Client: The target is a redox-active protein (C_GCAxxG_C_C) from Porphyromonas.

Target sequence: MAKSTDFFHVKPQNWNCAQSIQKGFQHVTKMSDEEIELTYRPMGGGRAEGGLCGALYSAENILKERGLPSIKDEFTRRAGGATCRELKGENKFPCTSAVDLAEELLTERLKEAGMDK

Starting minibinder: SLMNKLIDAFDKEIEKGASKKRLAKVIEKIVKKLIGPVEAKGFLSDLENAKTEDEMRHVFLDVLDYKGPEKDLLEIRKILRENGFKVKN

Structure prediction before any mutation:
């Protein structure tokens, strides 16, 4: 089973953290690669609303569309922040770690709801 | 797109056998010039921890994602060219 980090900054798409989460959970969302490219390319690098980490942003969207509880508080507690500025600042939290954390927490929510398939 | 041309230029330097030291030096210049001192801490830490050309590539792409506006990408292109990277127009 592919991890979201398998798609993060990998040729040929060179997808960002937001796109990597969407690709890693494509089996759940059924979102096409074209839609991932067009819709989530702009959402990396703190460009999502509020400067939110792109990996967290994608995970939150997947949860919200399914009526599932947010992971933002838990993500913030473990990463030390929710925004790219916070993660890259004093926390020095690597982007690959943010992708892995968002995936872990999203998977837990989906499994609890029986929606991980 | 300009982002793709920057990525291609970086990849071509790796293919030509650019040392990790050369790749790290140019990334450091970009970060120090274009990223504010708070966020630079995280990018420079990532760069220090990068052991391979692939890991250096990851840091470079992280920087490109963070500096997504075209004017910042044009400045990155300028820095790459000043350091001998061939970036297509």
């Amino acid at each position: 089973m592919a991890k979201s980090t398998d798609f993060f900054h990998v040729k040929p798409q060179n997808w960002n953290c937001a796109q990597s989460i969407q690709k890693g959970f494509q089996h759940v969302t059924k979102m096409s690669d074209e839609e991932i490219e067009l819709t989530y390319r702009p959402m990396g690098g703190g460009r999502a609303e509020g400067g939110l980490c792109g990996a967290l942003y994608s995970a939150e969207n997947i949860l919200k569309e399914r009526g599932l509880p947010s992971i933002k508080d838990e993500f913030t507690r473990r990463a030390g922040g929710a925004t790219c500025r916070e993660l890259k600042g004093e926390n020095k939290f690597p982007c690959t770690s943010a992708v892995d954390l968002a995936e872990e927490l999203l998977t837990e929510r989906l499994k609890e709801a029986g929606m991980d398939k | 797109s300009l982002m793709n041309k920057l990525i291609d230029a970086f990849d071509k330097e790796i293919e030509k056998g650019a040392s990790k030291k050369r790749l790290a030096k140019v990334i450091e210049k970009i970060v120090k010039k274009l990223i504010g001192p708070v966020e630079a801490k995280g990018f420079l830490s990532d760069l220090e921890n990068a052991k391979t050309e692939d890991e250096m590539r990851h840091v470079f792409l992280d920087v490109l994602d963070y500096k997504g506006p075209e004017k910042d990408l044009l400045e990155i292109r300028k820095i790459l060219r000043e350091n001998g990277f061939k970036v297509k127009n």

Consultant: All structures and binding effects here are computed predictions, not measurements.

Client: Is the binder mutant S45->D + R57->L positive, negative or null for affinity?

Consultant: Strongly negative, the predictions say. S45 originally rests against target K92, while R57 hydrogen-bonds to the target's H9 backbone and N14 and lies against its K11. Leucine cannot make those bonds, which may matter, but the mutant has no reliable modelled placement and neither mutation is isolated.

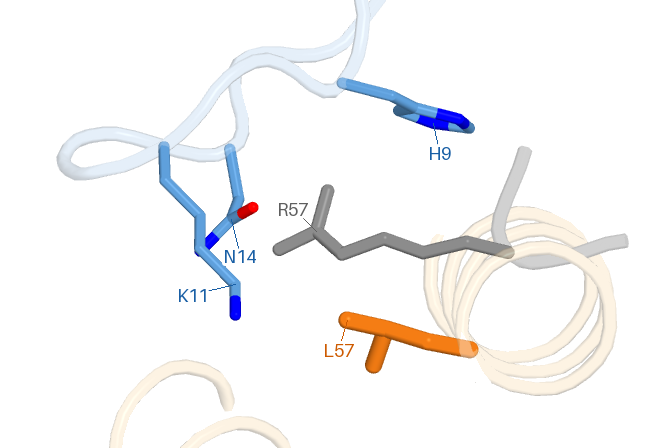
R57->L, with the old side chain gray, the new one orange, and target H9, K11 and N14 blue. Dashes in these pictures mark polar contacts in a single prediction; some don't hold up in repeat predictions, and the text doesn't count them.

Client: Tighter or looser binding after V38->K + S45->E?

Consultant: Much looser, by prediction. Position 38 only grazes the target either way. E45 adds a salt bridge to target K92, binder K41 settles against that lysine, and binder D62 pairs with target K88. These apparent gains don't explain the loss.

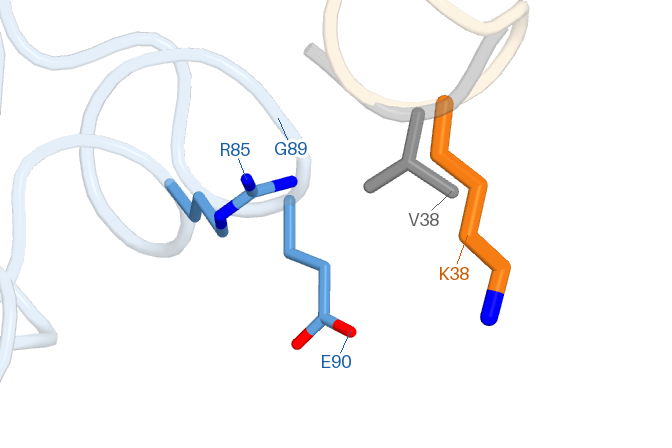
V38->K beside target R85, G89 and E90.

Client: Would K41->E + D65->H make a stronger or weaker binder?

Consultant: A far weaker one is predicted. Originally, K41 skims target K88, G89 and K92, and D65's backbone hydrogen-bonds to target R47. Both mutations alter charge, but the mutant cannot be placed confidently, so the cause is unclear.

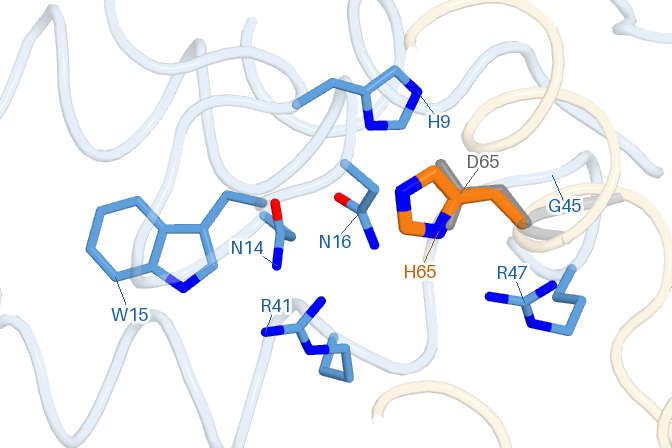
D65->H laid onto the earlier pose, near target residues including H9, N16 and R47.

Client: How would binding shift with E39->Q + D62->E?

Consultant: It is expected to weaken. Q39 trades a salt bridge with target R85 for a hydrogen bond to its backbone. The longer E62 pairs with target K88 but drops D62's hydrogen bonds to target H9. Binder G42 also loses its backbone bond to target K88; any of these losses could contribute.

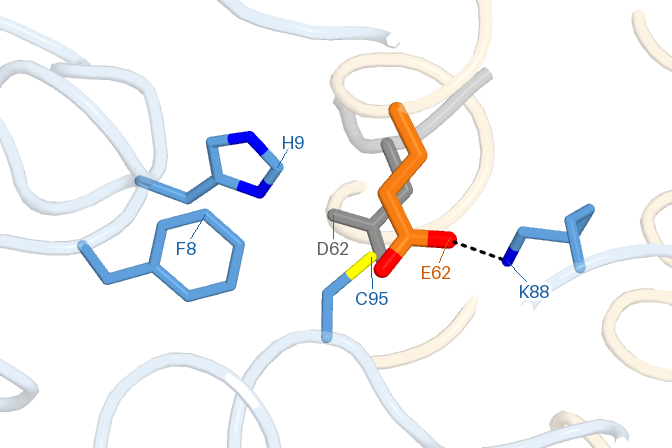
D62->E among target F8, H9, K88 and C95.

Client: How do you rate K16->N + V38->K for affinity?

Consultant: Null, as modelled. Position 16 has no lasting target contact, and K38 merely brushes target K88 and G89. Binder Y66 leaves target G45 without evident cost. Tolerance of V38->K here casts suspicion on its earlier partner, S45->E.

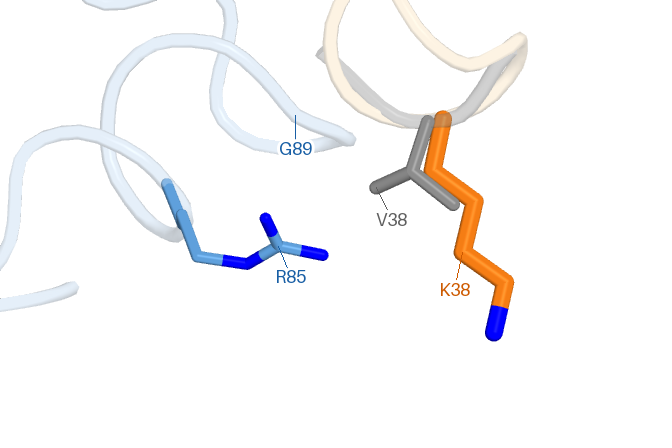
V38->K near target R85 and G89.

Client: Tighter or looser after E70->A?

Consultant: Neither, really, in the prediction. This helix 5 position makes no steady target contact as glutamate or alanine.

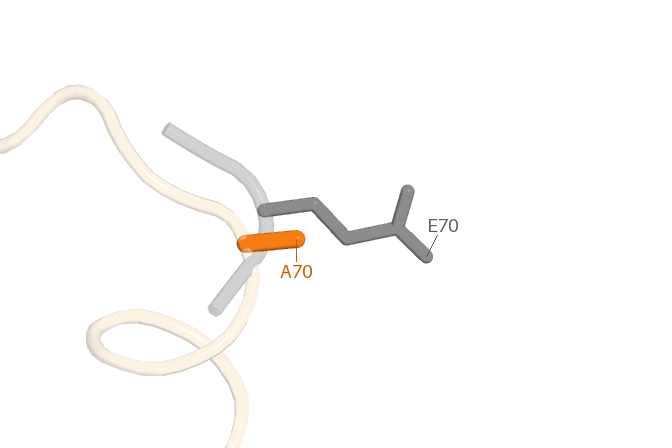
E70->A, with no target residue close enough to draw.

Client: Would you call K41->L + F43->V stronger or weaker?

Consultant: Weaker, as computed. In helix 3, F43 packs against target K88, which the smaller valine hardly reaches, and L41 only grazes target K92. Binder G42's backbone bond and E39's packing also go, suggesting that the helix sits less snugly.

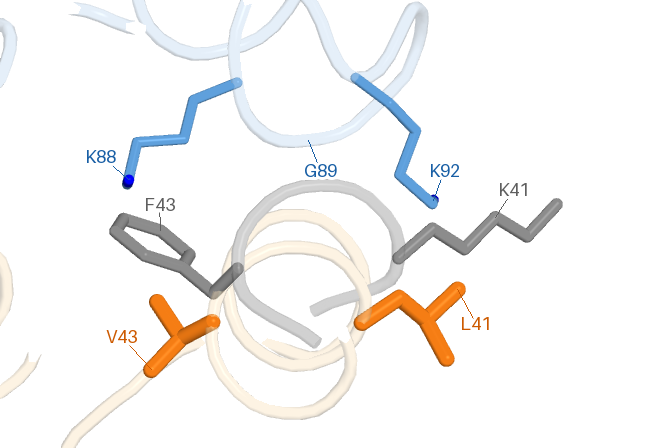
K41->L + F43->V beside target K88, G89 and K92.

Client: What would P69->G do to binding?

Consultant: No real shift is predicted. This loop position has no steady target contact before or after. Elsewhere, gains and losses may cancel: for example, binder D62 pairs with target K88 while binder G42 loses its bond to that residue.

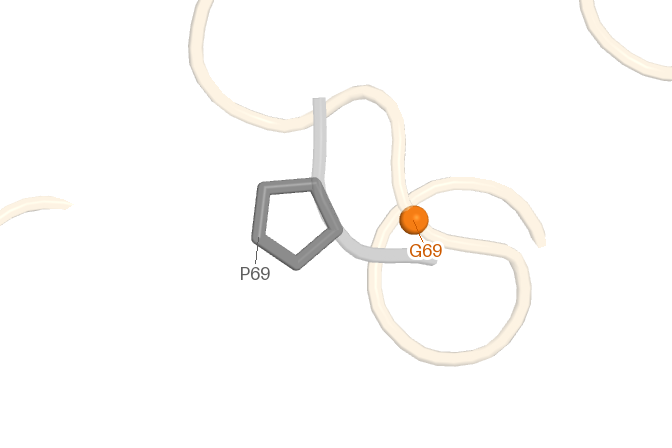
P69->G, with no target residue within drawing range.

Client: Is E53->S positive, negative or null?

Consultant: Null for predicted affinity. Neither side chain engages the target from this spot in helix 4. The starting design remains the running best.

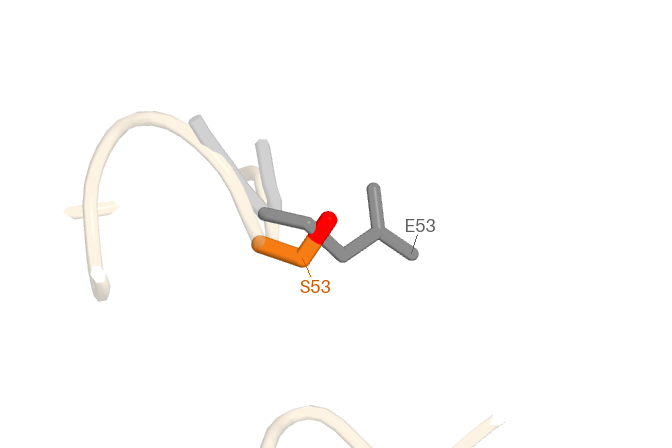
E53->S, with no target residue near enough to show.

Client: Tighter or looser with D46->S + D62->Q?

Consultant: Looser, the predictions suggest. S46 gives up the salt bridge to target K88, and Q62 loses the hydrogen bonds to target H9. Binder G42 and F43 also release target K88. Removing acids around that lysine plausibly outweighs new contacts such as binder M3 against target R41.

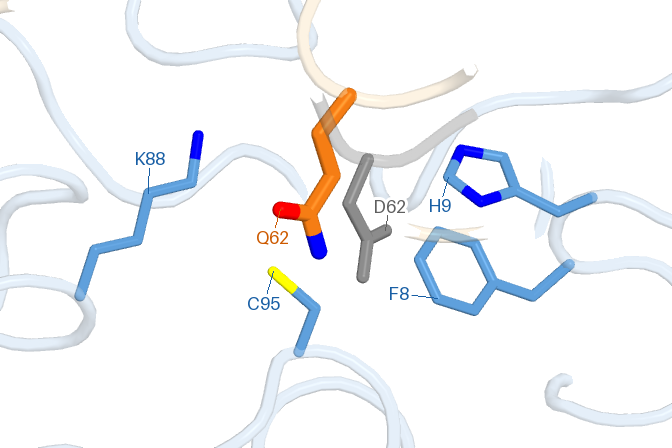
D62->Q among target F8, H9, K88 and C95.

Client: Would V38->K + E70->A give a stronger or weaker binder?

Consultant: Stronger, by prediction, and it becomes the running best. K38 only brushes target G89 and E90, and A70 has no steady contact. The benefit may be indirect: binder K41 gains a backbone bond to target G89, and binder D62 packs and pairs with target K88, although some packing elsewhere is lost. Neither mutation helped in earlier mutants, so the credit goes to the pair.

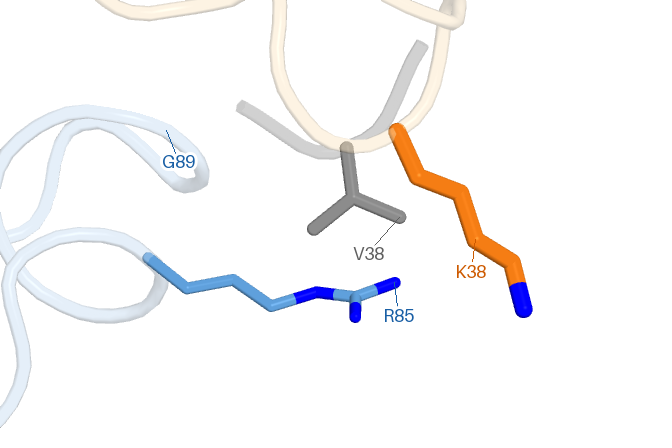
V38->K alongside target R85 and G89.

Client: How would binding shift if that design took on D11->N + G42->L?

Consultant: It is predicted to weaken sharply. N11 loses the salt bridge to target K11, and L42 loses glycine's backbone bond to target K88. The binder shifts, making new contacts but breaking its bonds from K41 to target G89 and from R57 to target H9. Leucine may be too bulky where the backbones meet, though either mutation could be responsible.

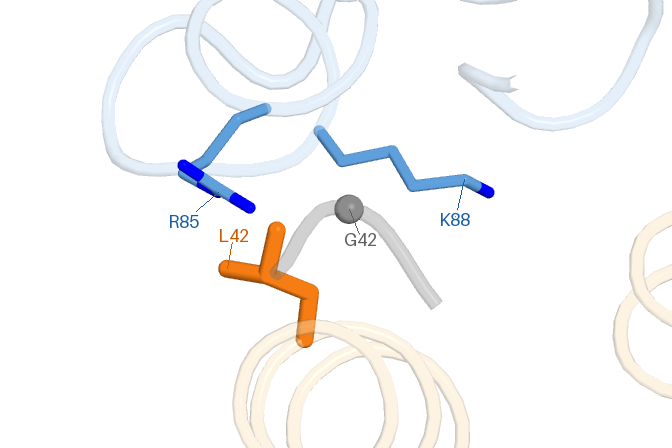
G42->L near target R85 and K88, with the old binder laid onto the new pose.

Client: What is your rating for K38->E + D62->Y?

Consultant: Strongly negative for computed affinity. E38 scarcely reaches target R85. Y62 packs against target F8, H9, K88 and C95 but forfeits the salt bridge, and the backbone bonds from binder K41 and G42 disappear. Extra packing seems a poor substitute for those polar contacts.

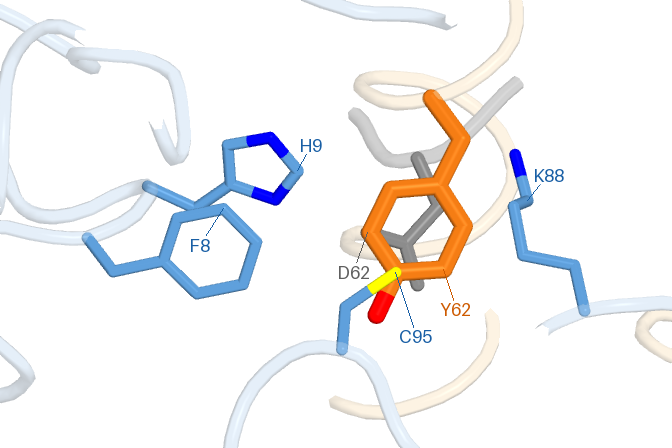
D62->Y among target F8, H9, K88 and C95.

Client: Tighter or looser after S45->E + Y66->F?

Consultant: Much looser, as modelled. S45 only skims target N91, whereas E45 forms a salt bridge with target K92. F66, lacking the hydroxyl, loses tyrosine's packing on target C84. Binder K41's backbone bond and D62's packing also go, perhaps costing more than the bridge supplies.

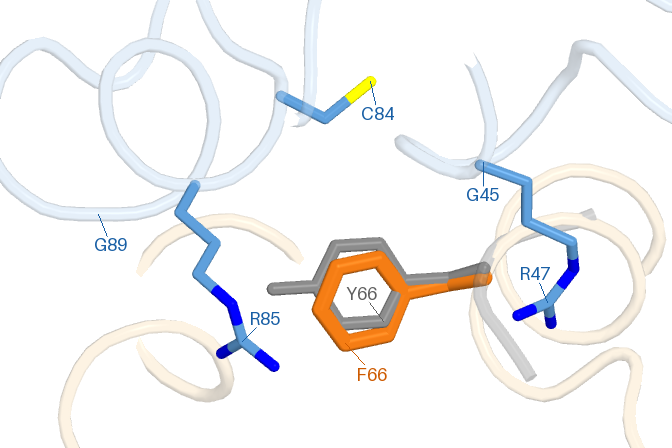
Y66->F near target G45, R47, C84, R85 and G89.

Client: Would P69->G make the current running best stronger or weaker?

Consultant: Stronger, the predictions say, so it is carried forward. G69 lightly touches target R47, and binder G42 adds a backbone bond to target G89. A more flexible loop may let the helices settle. The same mutation was neutral in the starting design, so its value appears to depend on context.

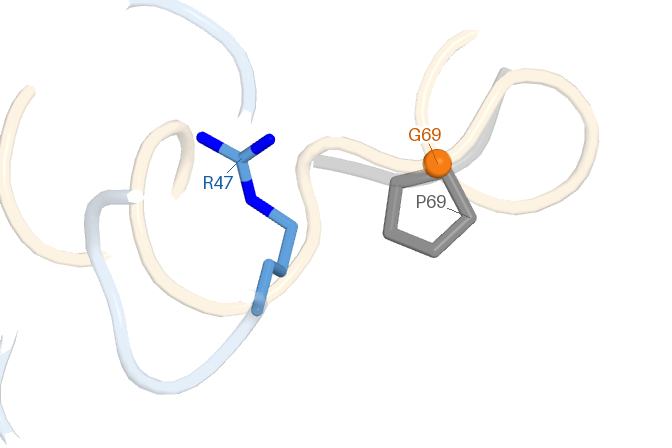
P69->G near target R47.

Client: How would binding respond to G42->S + S45->E?

Consultant: It is expected to weaken. S42 hydrogen-bonds to the target's K88 backbone, but glycine's backbone-to-backbone bonds with target K88 and G89 vanish, as does binder K41's. E45 again pairs with target K92. The disrupted backbone pairing is a plausible cause.

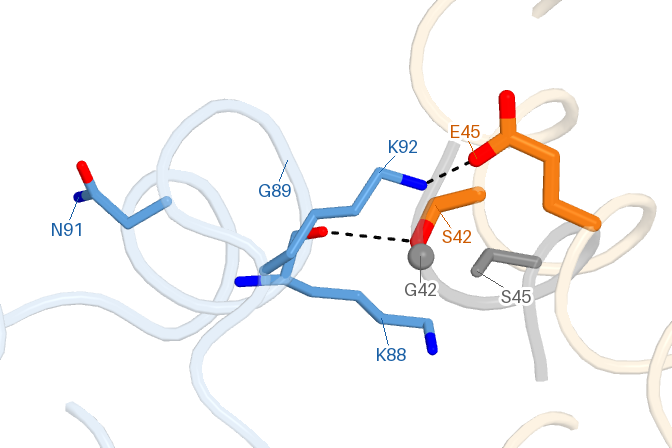
G42->S + S45->E beside target K88, G89, N91 and K92.

Client: Positive, negative or null for G36->P + H58->Q?

Consultant: Positive for predicted affinity, and both mutations are kept. Q58 retains histidine's packing and hydrogen bond with target H9 and also bonds to that residue's backbone. Position 36 stays off the target, though proline may stiffen its loop. Their contributions cannot be separated.

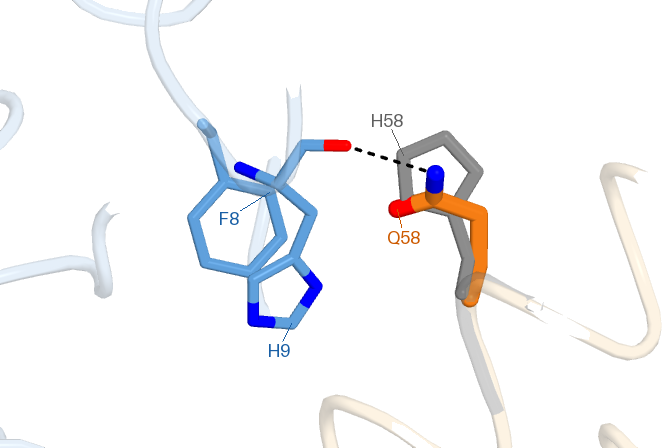
H58->Q beside target F8 and H9.

Client: Which design is best overall?

Consultant: That one, carrying G36->P + V38->K + H58->Q + P69->G + E70->A. It is predicted to bind far better than the start, with a confidently modelled interface.

Final sequence: SLMNKLIDAFDKEIEKGASKKRLAKVIEKIVKKLIPPKEAKGFLSDLENAKTEDEMRQVFLDVLDYKGGAKDLLEIRKILRENGFKVKN

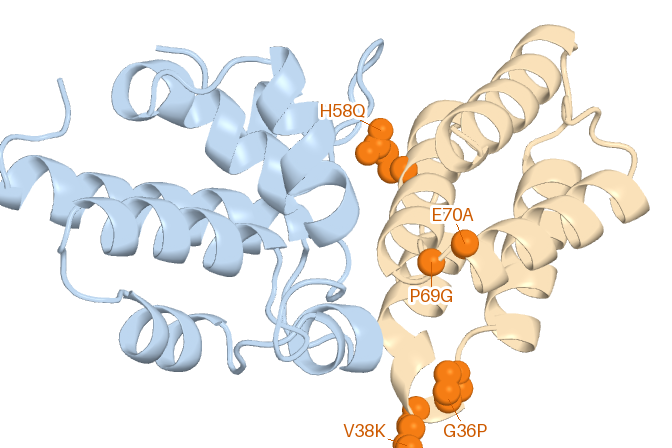
The final complex, with the target pale blue, the binder pale orange and the changed side chains as orange spheres.

Client: So what does this target want from a binder?

Consultant: The predictions favor a close approach by helix 3, with the backbones of binder K41 and G42 bonded to the target's K88–G89 stretch. Glycine appears to suit position 42 by leaving room. Around target K88, they favor aromatic F43 against the lysine and the short acids D46 and D62 to meet its charge, with binder E39 resting on target R85.

Along helix 4, they favor hydrogen-bonding side chains at R57, Q58 and D65 around target H9. Hydrophobic I7 and L61 cover target N14, and Y66 packs on target C84. At the margins, K38 with A70 is favored, as is G69 in their company.

They argue against enlarging binder position 42, shrinking 43, replacing D62 or putting an acid at 45, although each warning comes from paired mutations. Above all, they disfavor gaining a salt bridge or extra packing at the expense of helix 3's backbone bonds.